A nanobody against a hemerythrin domain-containing protein

The target is a hemerythrin domain-containing protein from a Pseudonocardiaceae bacterium.

Target sequence: MSTLREHDLITVLSEDHRAVEQAFEQLQDRQGSSTQRSTLARDVAAALRRHAEAEERHLYPLVRRELPDGAARADRELSEHAEAERVMADLAQVGSGDERFETLVAELVGLVRNHVQEEEHELFPRLVQAVPAGTLRELGTYARQVTDSDLTPSPGRRGPV

Starting nanobody, numbered sequentially along the chain: QVQLQESGGGLEQAGDSLRLSCAASGLTYRMYRIGWFRQAPGKEREFVAYIYLSISLTYYTNSVKGRFTISRDNAKNTVYLQMNSLKPEDTAVYYCARIRGANKYVTVEDADYWGQGTQVTVSS

Predicted starting complex, target first:
């Protein structure tokens, strides 16, 4: 097994998907206090927005450039991001004690799981075949930088992002 | 560079409580986890608990569920392990570590930066 791919774009995005899925499992199991569940939902939404930004900046331009159907595919993925954002905005207006909280969580979970499944089972394999590994590694570094704003900034060369 | 430093270990009696601290610096990645591992005398290092730095998501090994609580204080860049109802079996060197990836079931191979360790001893 090679560990040289641990920071390529596909790995970075897939790790985000696993972390979000673990959080979705907790939300759907209704674990924790009302405050803990509201905090988790807010944190997941923030994480999804950062994830979507990394995809919009680095993944979808690559899709447009490298795949024969890339423009149409990238447009569809962007539409799915917009739909998830509408649900996240609605979710932000309710607390976990509101009857609508569970409905909105279920809607968000469904939208994101479908989006993730299409990316991991169809889109990512096609990109791995079409794009050099070195390019995917470079883009992975940039994708991580897009989301550094929630952590203490690194003393890195190009600033924290 | 990621730097992790544990503190708060000591000698306790069974049933007592102890809080460990892990001061972290240099964390640049949004989905990294900080976790605690422990190594009892003559045994291999084993996973105890982790917390995601960017979301309120935690996980515990079964033997500590309900007794240990992992938490974070982002203002202080510190992760805590509150250990209640200590047992002699909790005696170990406790290590703070950065955990890569997002696999739910974590092993030592998933950690890529380690602190120096802090000794916890629980007498009966």
């Amino acid at each position: 097994m090679s560990t040289l791919r641990e920071h390529d774009l596909i790995t970075v995005l897939s790790e985000d998907h696993r972390a979000v899925e673990q959080a979705f499992e907790q939300l759907q199991d209704r674990q924790g206090s009302s405050t803990q569940r509201s905090t988790l939902a807010r944190d997941v939404a923030a994480a999804l927005r950062r994830h979507a930004e990394a995809e919009e900046r680095h993944l979808y331009p690559l899709v447009r450039r490298e795949l024969p159907d890339g423009a149409a595919r990238a447009d569809r993925e962007l539409s799915e991001h917009a739909e998830a954002e509408r649900v996240m905005a609605d979710l932000a207006q309710v607390g976990s004690g509101d009857e609508r909280f569970e409905t909105l969580v279920a809607e968000l979970v469904g939208l994101v799981r479908n989006h993730v499944q299409e990316e991991e089972h169809e889109l990512f394999p096609r990109l791995v075949q079409a794009v050099p590994a070195g390019t995917l590694r470079e883009l992975g570094t940039y994708a991580r930088q897009v989301t550094d704003s929630d952590l203490t900034p690194s003393p890195g060369r190009r600033g924290p992002v | 560079q990621v730097q992790l430093q544990e503190s708060g270990g000591g000698l306790e009696q069974a049933g007592d409580s102890l809080r460990l601290s892990c001061a972290a610096s240099g964390l640049t990645y949004r989905m990294y986890r900080i976790g605690w591992f422990r190594q009892a005398p003559g045994k291999e290092r084993e996973f105890v608990a982790y917390i995601y730095l960017s979301i309120s998501l935690t996980y515990y090994t079964n033997s500590v569920k309900g007794r240990f609580t992992i938490s974070r204080d982002n203002a202080k860049n510190t992760v805590y392990l509150q250990m209640n109802s200590l047992k002699p079996e909790d005696t170990a060197v406790y290590y703070c570590a950065r955990i890569r990836g997002a696999n739910k079931y974590v092993t030592v191979e998933d950690a890529d930066y380690w602190g120096q360790g802090t000794q916890v001893t629980v007498s009966s």

All structures and binding effects described here are computed predictions, not measurements.

The first trial changes the binder's glycine 101 to arginine. Swapped into the starting design, which serves as the reference, it is predicted to impair binding severely. Gly101, in CDR3, only grazes the target's Glu15, and with arginine the model finds no reliable placement for the nanobody. A positive charge near a glutamate looks attractive, but the site may lack room for a long side chain, or the loop may need glycine's flexibility. The swap is discarded.

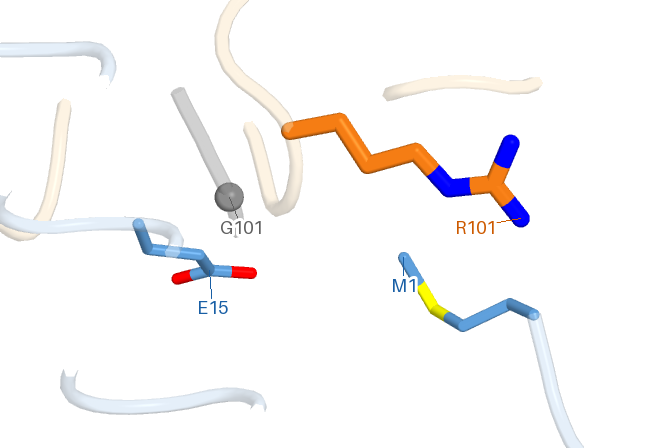
Glycine 101 to arginine near the target's Met1 and Glu15, with the old side chain gray, the new one orange and target residues blue. Each close-up shows one of several predicted models, with close polar atoms joined by dashes; the text goes by what most predictions agree on, which may be fewer bonds.

The next trial makes three swaps in the binder's CDR2: isoleucine 55 to asparagine, serine 56 to isoleucine and leucine 57 to methionine. Given these, the model would expect diminished binding. In the reference, Ile55 lies against the target's Asp43, Ser56 hydrogen-bonds to that aspartate through both backbone and side chain, and Leu57 rests on the target's helical Gln22, Ala23 and Gln26. The variant's position is uncertain. Losing the serine hydroxyl is a plausible cost, but the three effects cannot be separated, and the reference stands.

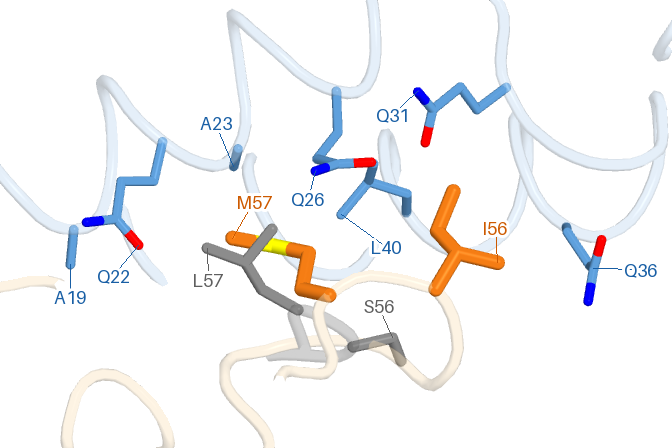
Leucine 57 to methionine and serine 56 to isoleucine, with target residues including Gln22, Ala23, Gln26 and Leu40.

Another trial combines leucine 27 to histidine, isoleucine 55 to aspartate and arginine 100 to asparagine. According to the prediction, these make the binder much worse at holding the target. The binder's Leu27, in CDR1, has no lasting contact, but its Arg100, in CDR3, forms a salt bridge with the target's Glu6. Asparagine gives up that charge pairing, while aspartate at 55 would bring a negative charge up to the target's Asp43. Either could explain why no dependable complex emerges. None of the swaps is kept.

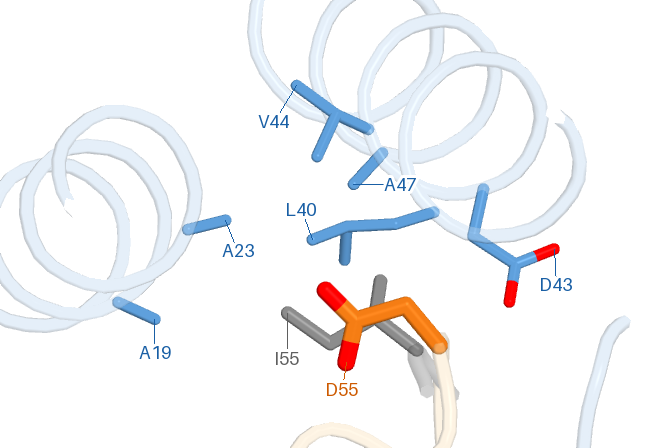
Isoleucine 55 to aspartate, laid onto the earlier design's pose, with target residues including Ala19, Asp43, Val44 and Ala47.

Serine 54 to glycine, swapped into the reference's CDR2, is predicted to boost binding. Both residues merely brush the target's Asp43 and Arg50. The difference appears next door, where the binder's Ile55 trades its packing on the target's Asp43 for Ala47. Glycine permits backbone angles that other residues resist, so it may let the loop seat this hydrophobic neighbor on a more suitable surface. The Gly54 design becomes the reference.

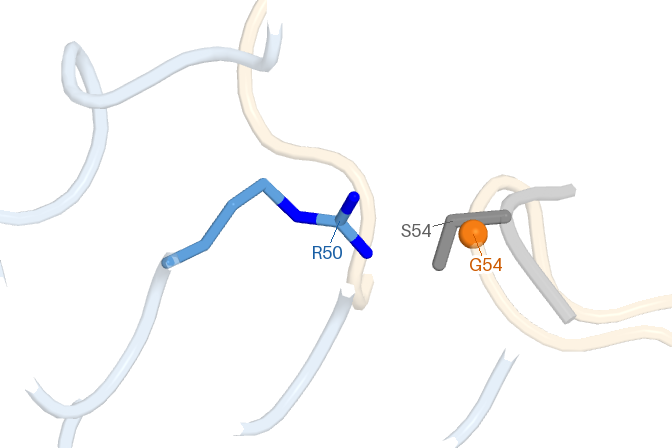
Serine 54 to glycine beside the target's Arg50.

Given methionine 31 to phenylalanine in CDR1, the model would expect weaker binding. The binder's Met31 lies against the target's Asp16 and Ala47, and the ring keeps these partners while adding Ala19. Elsewhere, the binder's Tyr50 gains a hydrogen bond to the target's Gln22, but its Tyr32 loses one to Arg144 and its Ile55 slips from Ala47 back to Asp43. A rigid ring seems to disturb its neighbors where a flexible chain accommodates them. Methionine stays.

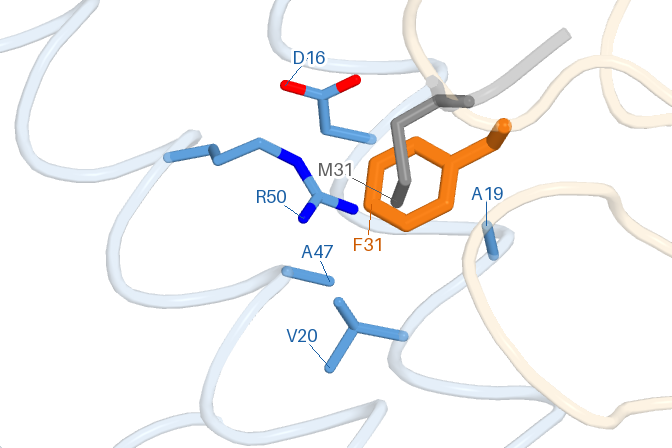
Methionine 31 to phenylalanine among the target's Asp16, Ala19, Val20, Ala47 and Arg50.

According to the prediction, leucine 57 to proline makes the binder worse at holding the target. Proline still meets the target's Gln22 and Ala23 but no longer packs against Gln26, and the nanobody shifts. New hydrogen bonds run from the binder's Tyr50 to Gln22 and from its Thr58 backbone to Gln26, while its Ser56 backbone loses the bond to the target's Asp43. Proline's short reach and constrained backbone probably cost more than the new bonds return, and the swap is dropped.

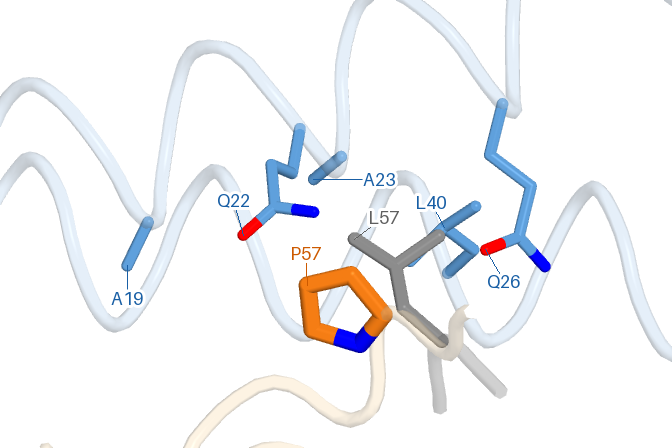
Leucine 57 to proline facing the target's Ala19, Gln22, Ala23, Gln26 and Leu40.

Swapped in at the same position, leucine 57 to tryptophan is predicted to impair binding sharply. Leucine's fit against the target's Gln22, Ala23 and Gln26 gives way to a complex that the model cannot settle. Taken with proline, this suggests a site for a medium-sized, adaptable hydrophobic side chain, with too little room for an indole. Leu57 remains.

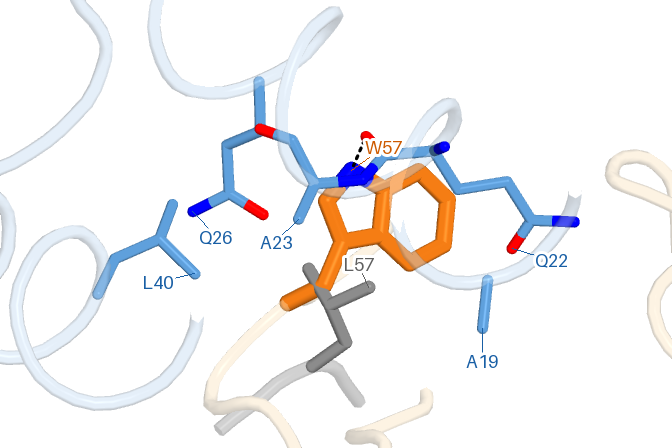
Leucine 57 to tryptophan facing the target's Ala19, Gln22, Ala23, Gln26 and Leu40.

Given isoleucine 55 to leucine, the model would expect improved binding. Isoleucine in the reference touches the target's Ala19 and Ala47. Leucine keeps Ala19 and exchanges Ala47 for Asp43 and Val44, while the binder's Tyr59 gains a hydrogen bond to the target's Gln22. The two side chains are equal in size, but leucine branches farther from the backbone, which may fit it better between these helical stretches. Leu55 joins Gly54 in the reference.

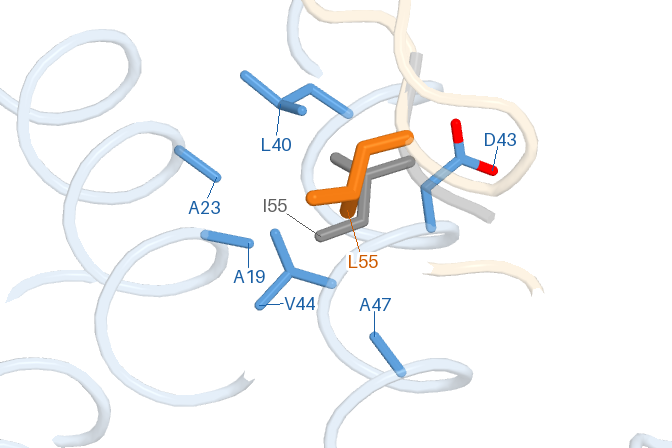
Isoleucine 55 to leucine, with target residues including Ala19, Asp43, Val44 and Ala47.

The following trial changes glycine 54 to arginine, leucine 55 to lysine and arginine 100 to tryptophan. According to the prediction, the binder becomes far worse at holding the target, and it has no well-defined bound position. Arginine at 54 would replace a flexible residue with a positive one near the target's Arg50. Lysine would put a charge where leucine covers the target's Ala19 and Val44, and tryptophan cannot keep the salt bridge to Glu6. Any of these could contribute, and all are set aside.

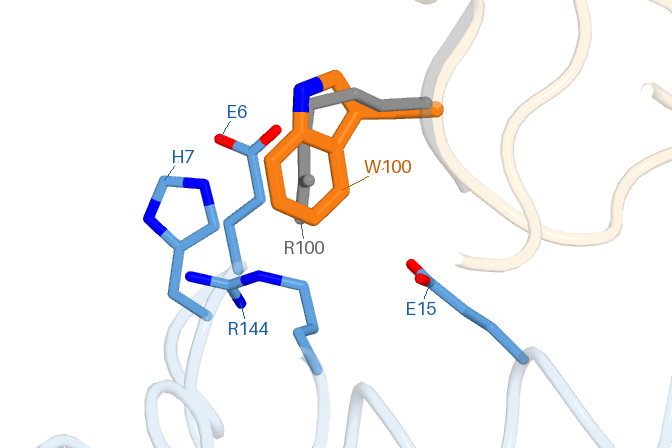
Arginine 100 to tryptophan, laid onto the earlier design's pose, with the target's Glu6, His7, Glu15 and Arg144.

Swapped into the reference together, leucine 27 to alanine, tyrosine 32 to serine and leucine 53 to arginine are predicted to boost binding. The swapped residues themselves touch little. Position 27 stays clear of the target, Ser32 gives up tyrosine's now faint contact with the target's Arg144, and Arg53, in CDR2, just reaches the target's Asp148.

The larger changes lie nearby in CDR1. The binder's Tyr29 now packs against Asp148, while its Arg30 hydrogen-bonds through its backbone to Asp148 and also bonds to the backbone of the target's Ser149. Hydrogen bonds are lost from the binder's Tyr29 to the target's Asp16, and from its Tyr59 and Ala102 backbone to Gln22. The gain may come from CDR1 settling against the acidic end of a target helix, though no single swap can be credited. All three enter the reference.

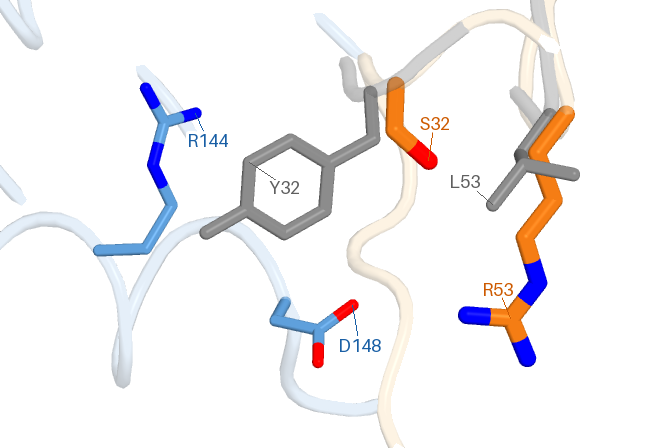
Tyrosine 32 to serine and leucine 53 to arginine, with the target's Arg144 and Asp148.

Given aspartate 112 to glutamate in CDR3, the model would expect essentially unaltered binding. Neither residue holds a contact with the target, and the charge is conserved. A hydrogen bond appears between the binder's Arg30 and the backbone of the target's Thr147, without evident benefit. The reference keeps aspartate.

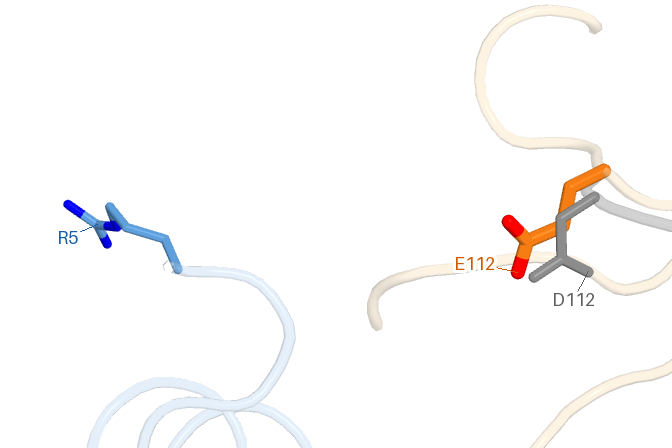
Aspartate 112 to glutamate, with the target's Arg5.

According to the prediction, leucine 55 to histidine makes the binder much worse at holding the target. Leucine nestles against the target's Ala19, Asp43 and Val44, whereas the histidine variant cannot be placed with any certainty. A flat, polar ring is probably a poor match for this largely nonpolar patch, despite the aspartate nearby. Leucine is retained.

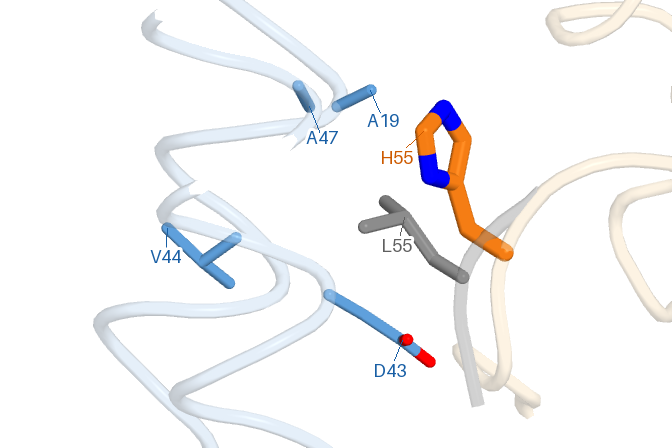
Leucine 55 to histidine among the target's Ala19, Asp43, Val44 and Ala47.

Swapped in as a group, arginine 53 to tyrosine, leucine 55 to tryptophan and tyrosine 59 to arginine are predicted to impair binding. Tyr53 leans on the target's Val146, Trp55 extends leucine's footprint to the target's Val20, Ala23 and Ala47, and Arg59, like the tyrosine before it, only skims Gln22. The nanobody also moves. Its Tyr29 leaves the target's Asp148, and its Arg30 leaves Arg50 and gains a salt bridge with Asp16 and bonds to the backbone of Ala143 and Arg144. The added bulk may pull CDR1 from a better arrangement, although the responsible swap is unknown. Broader contact brings no predicted advantage here, and the reference is unchanged.

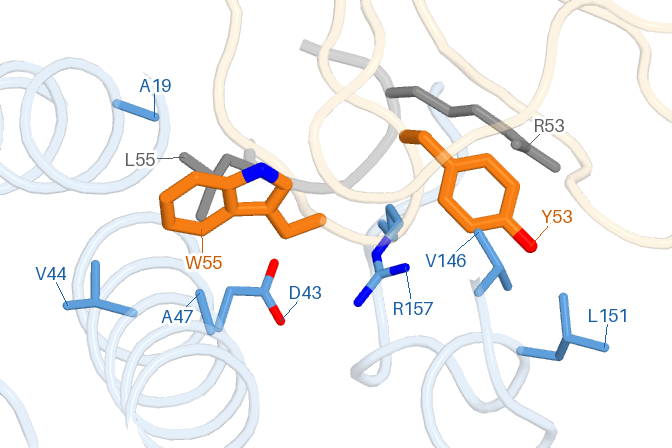
Leucine 55 to tryptophan and arginine 53 to tyrosine, with target residues including Ala19, Val44, Ala47 and Val146.

Given arginine 30 to proline, the model would expect greatly diminished binding. The binder's Arg30 packs against the target's Arg50, despite their like charges, and against Asp148. It hydrogen-bonds to Asp148 and Ser149 and forms a salt bridge with Asp150 in the loop beyond the helix. Proline, in a shifted complex, only rests against the target's Thr147, Asp148 and Leu151. It has neither a charge nor a backbone amide hydrogen, so the loss of this polar network is the likely cause. Arginine stays.

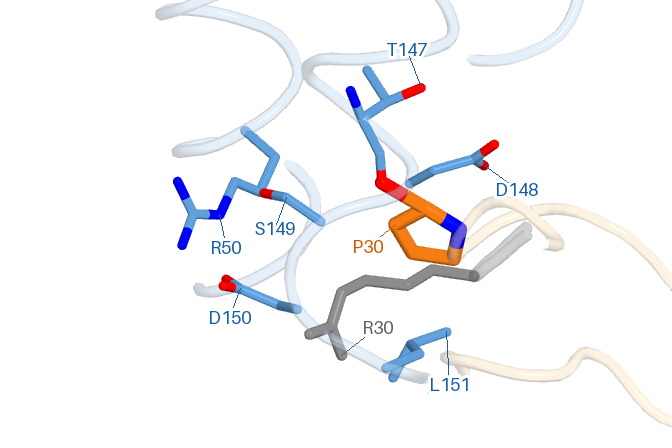
Arginine 30 to proline, with the target's Arg50 and the stretch from Thr147 to Leu151.

Another trial brings together tyrosine 50 to leucine, leucine 57 to glutamine and alanine 102 to asparagine. According to the prediction, these leave the binder far worse at holding the target, with no trustworthy bound arrangement. In the reference, Tyr50 in CDR2 hydrogen-bonds to the target's Gln22, Leu57 contacts Gln22, Ala23, Gln26 and Leu40, and Ala102 in CDR3 sits against Glu15 and Arg18. The swaps remove a hydroxyl and make two nonpolar side chains polar. Each is a possible liability, and none is carried forward.

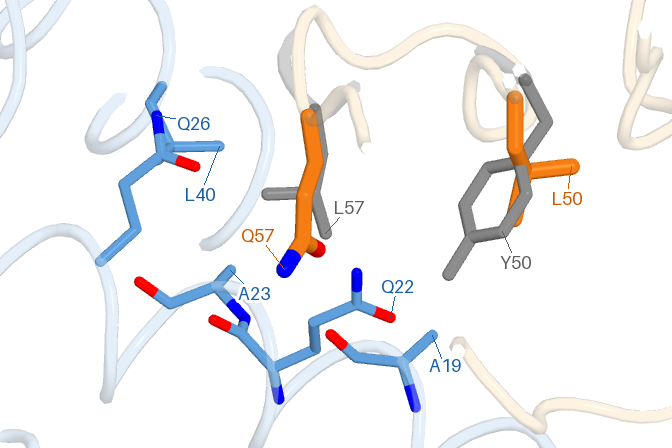
Leucine 57 to glutamine and tyrosine 50 to leucine, laid onto the earlier design's pose, with target residues including Gln22, Ala23, Gln26 and Leu40.

Swapped into the reference alone, tyrosine 50 to lysine is predicted to impair binding severely. The model again fails to settle on a complex. Lysine can donate hydrogen bonds, but it lacks the rigid ring that presents tyrosine's hydroxyl to the target's Gln22 and may also support the neighboring binder residues. Leucine lacks that ring too, so the inference fits both variants. Tyr50 is kept.

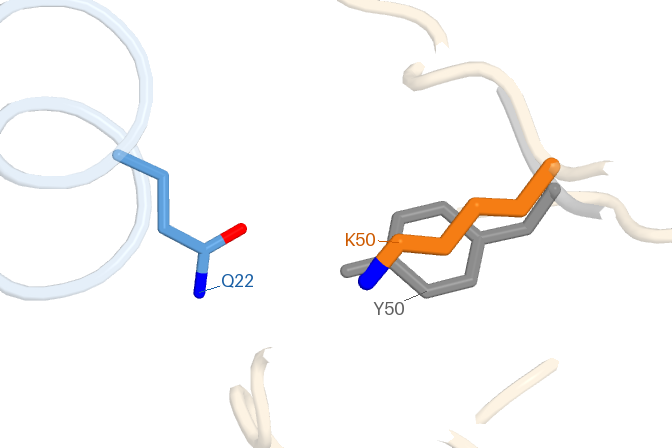
Tyrosine 50 to lysine beside the target's Gln22.

The best design overall carries leucine 27 to alanine, tyrosine 32 to serine, leucine 53 to arginine, serine 54 to glycine and isoleucine 55 to leucine. It is predicted to bind far better than the starting nanobody, and the model is confident of its interface.

Final sequence: QVQLQESGGGLEQAGDSLRLSCAASGATYRMSRIGWFRQAPGKEREFVAYIYRGLSLTYYTNSVKGRFTISRDNAKNTVYLQMNSLKPEDTAVYYCARIRGANKYVTVEDADYWGQGTQVTVSS

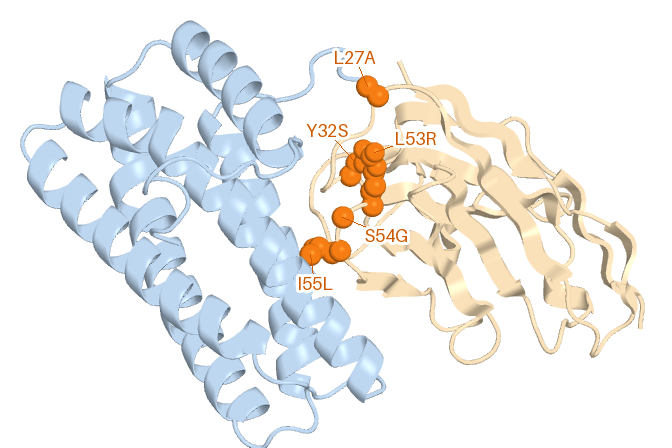
The whole final complex, with the target pale blue, the binder pale orange and the side chains that differ from the start as orange spheres.

Against this target, the predictions favor a CDR2 that fits the helical surface with side chains of moderate size. That means glycine at binder position 54, leucine at 55 against the target's Ala19, Asp43 and Val44, and leucine at 57 against Gln22, Ala23, Gln26 and Leu40. Polar contacts frame this packing: the binder's Tyr50 and Tyr52 bond to Gln22, and its Ser56 and framework Arg72 engage Asp43. In CDR1, the favored design has flexible Met31 against the target's Asp16 and Ala47, Tyr29 against Arg144 and Asp148, and positively charged Arg30 reaching the stretch from Asp148 to Asp150. Ala27, Ser32 and Arg53 are supported only as a set. CDR3 keeps the small Gly101 and Ala102 near the target's Glu15, while its Lys104 pairs with Glu25.

The predictions disfavor aromatic rings at binder positions 31 and 57, histidine at 55, proline at 30 or 57, and lysine at 50 or arginine at 101. Polar, charged or very large residues at 55 also fare poorly, though histidine is the only one tested alone. On this surface, shape and the seating of neighboring residues appear to matter more than how much a side chain touches.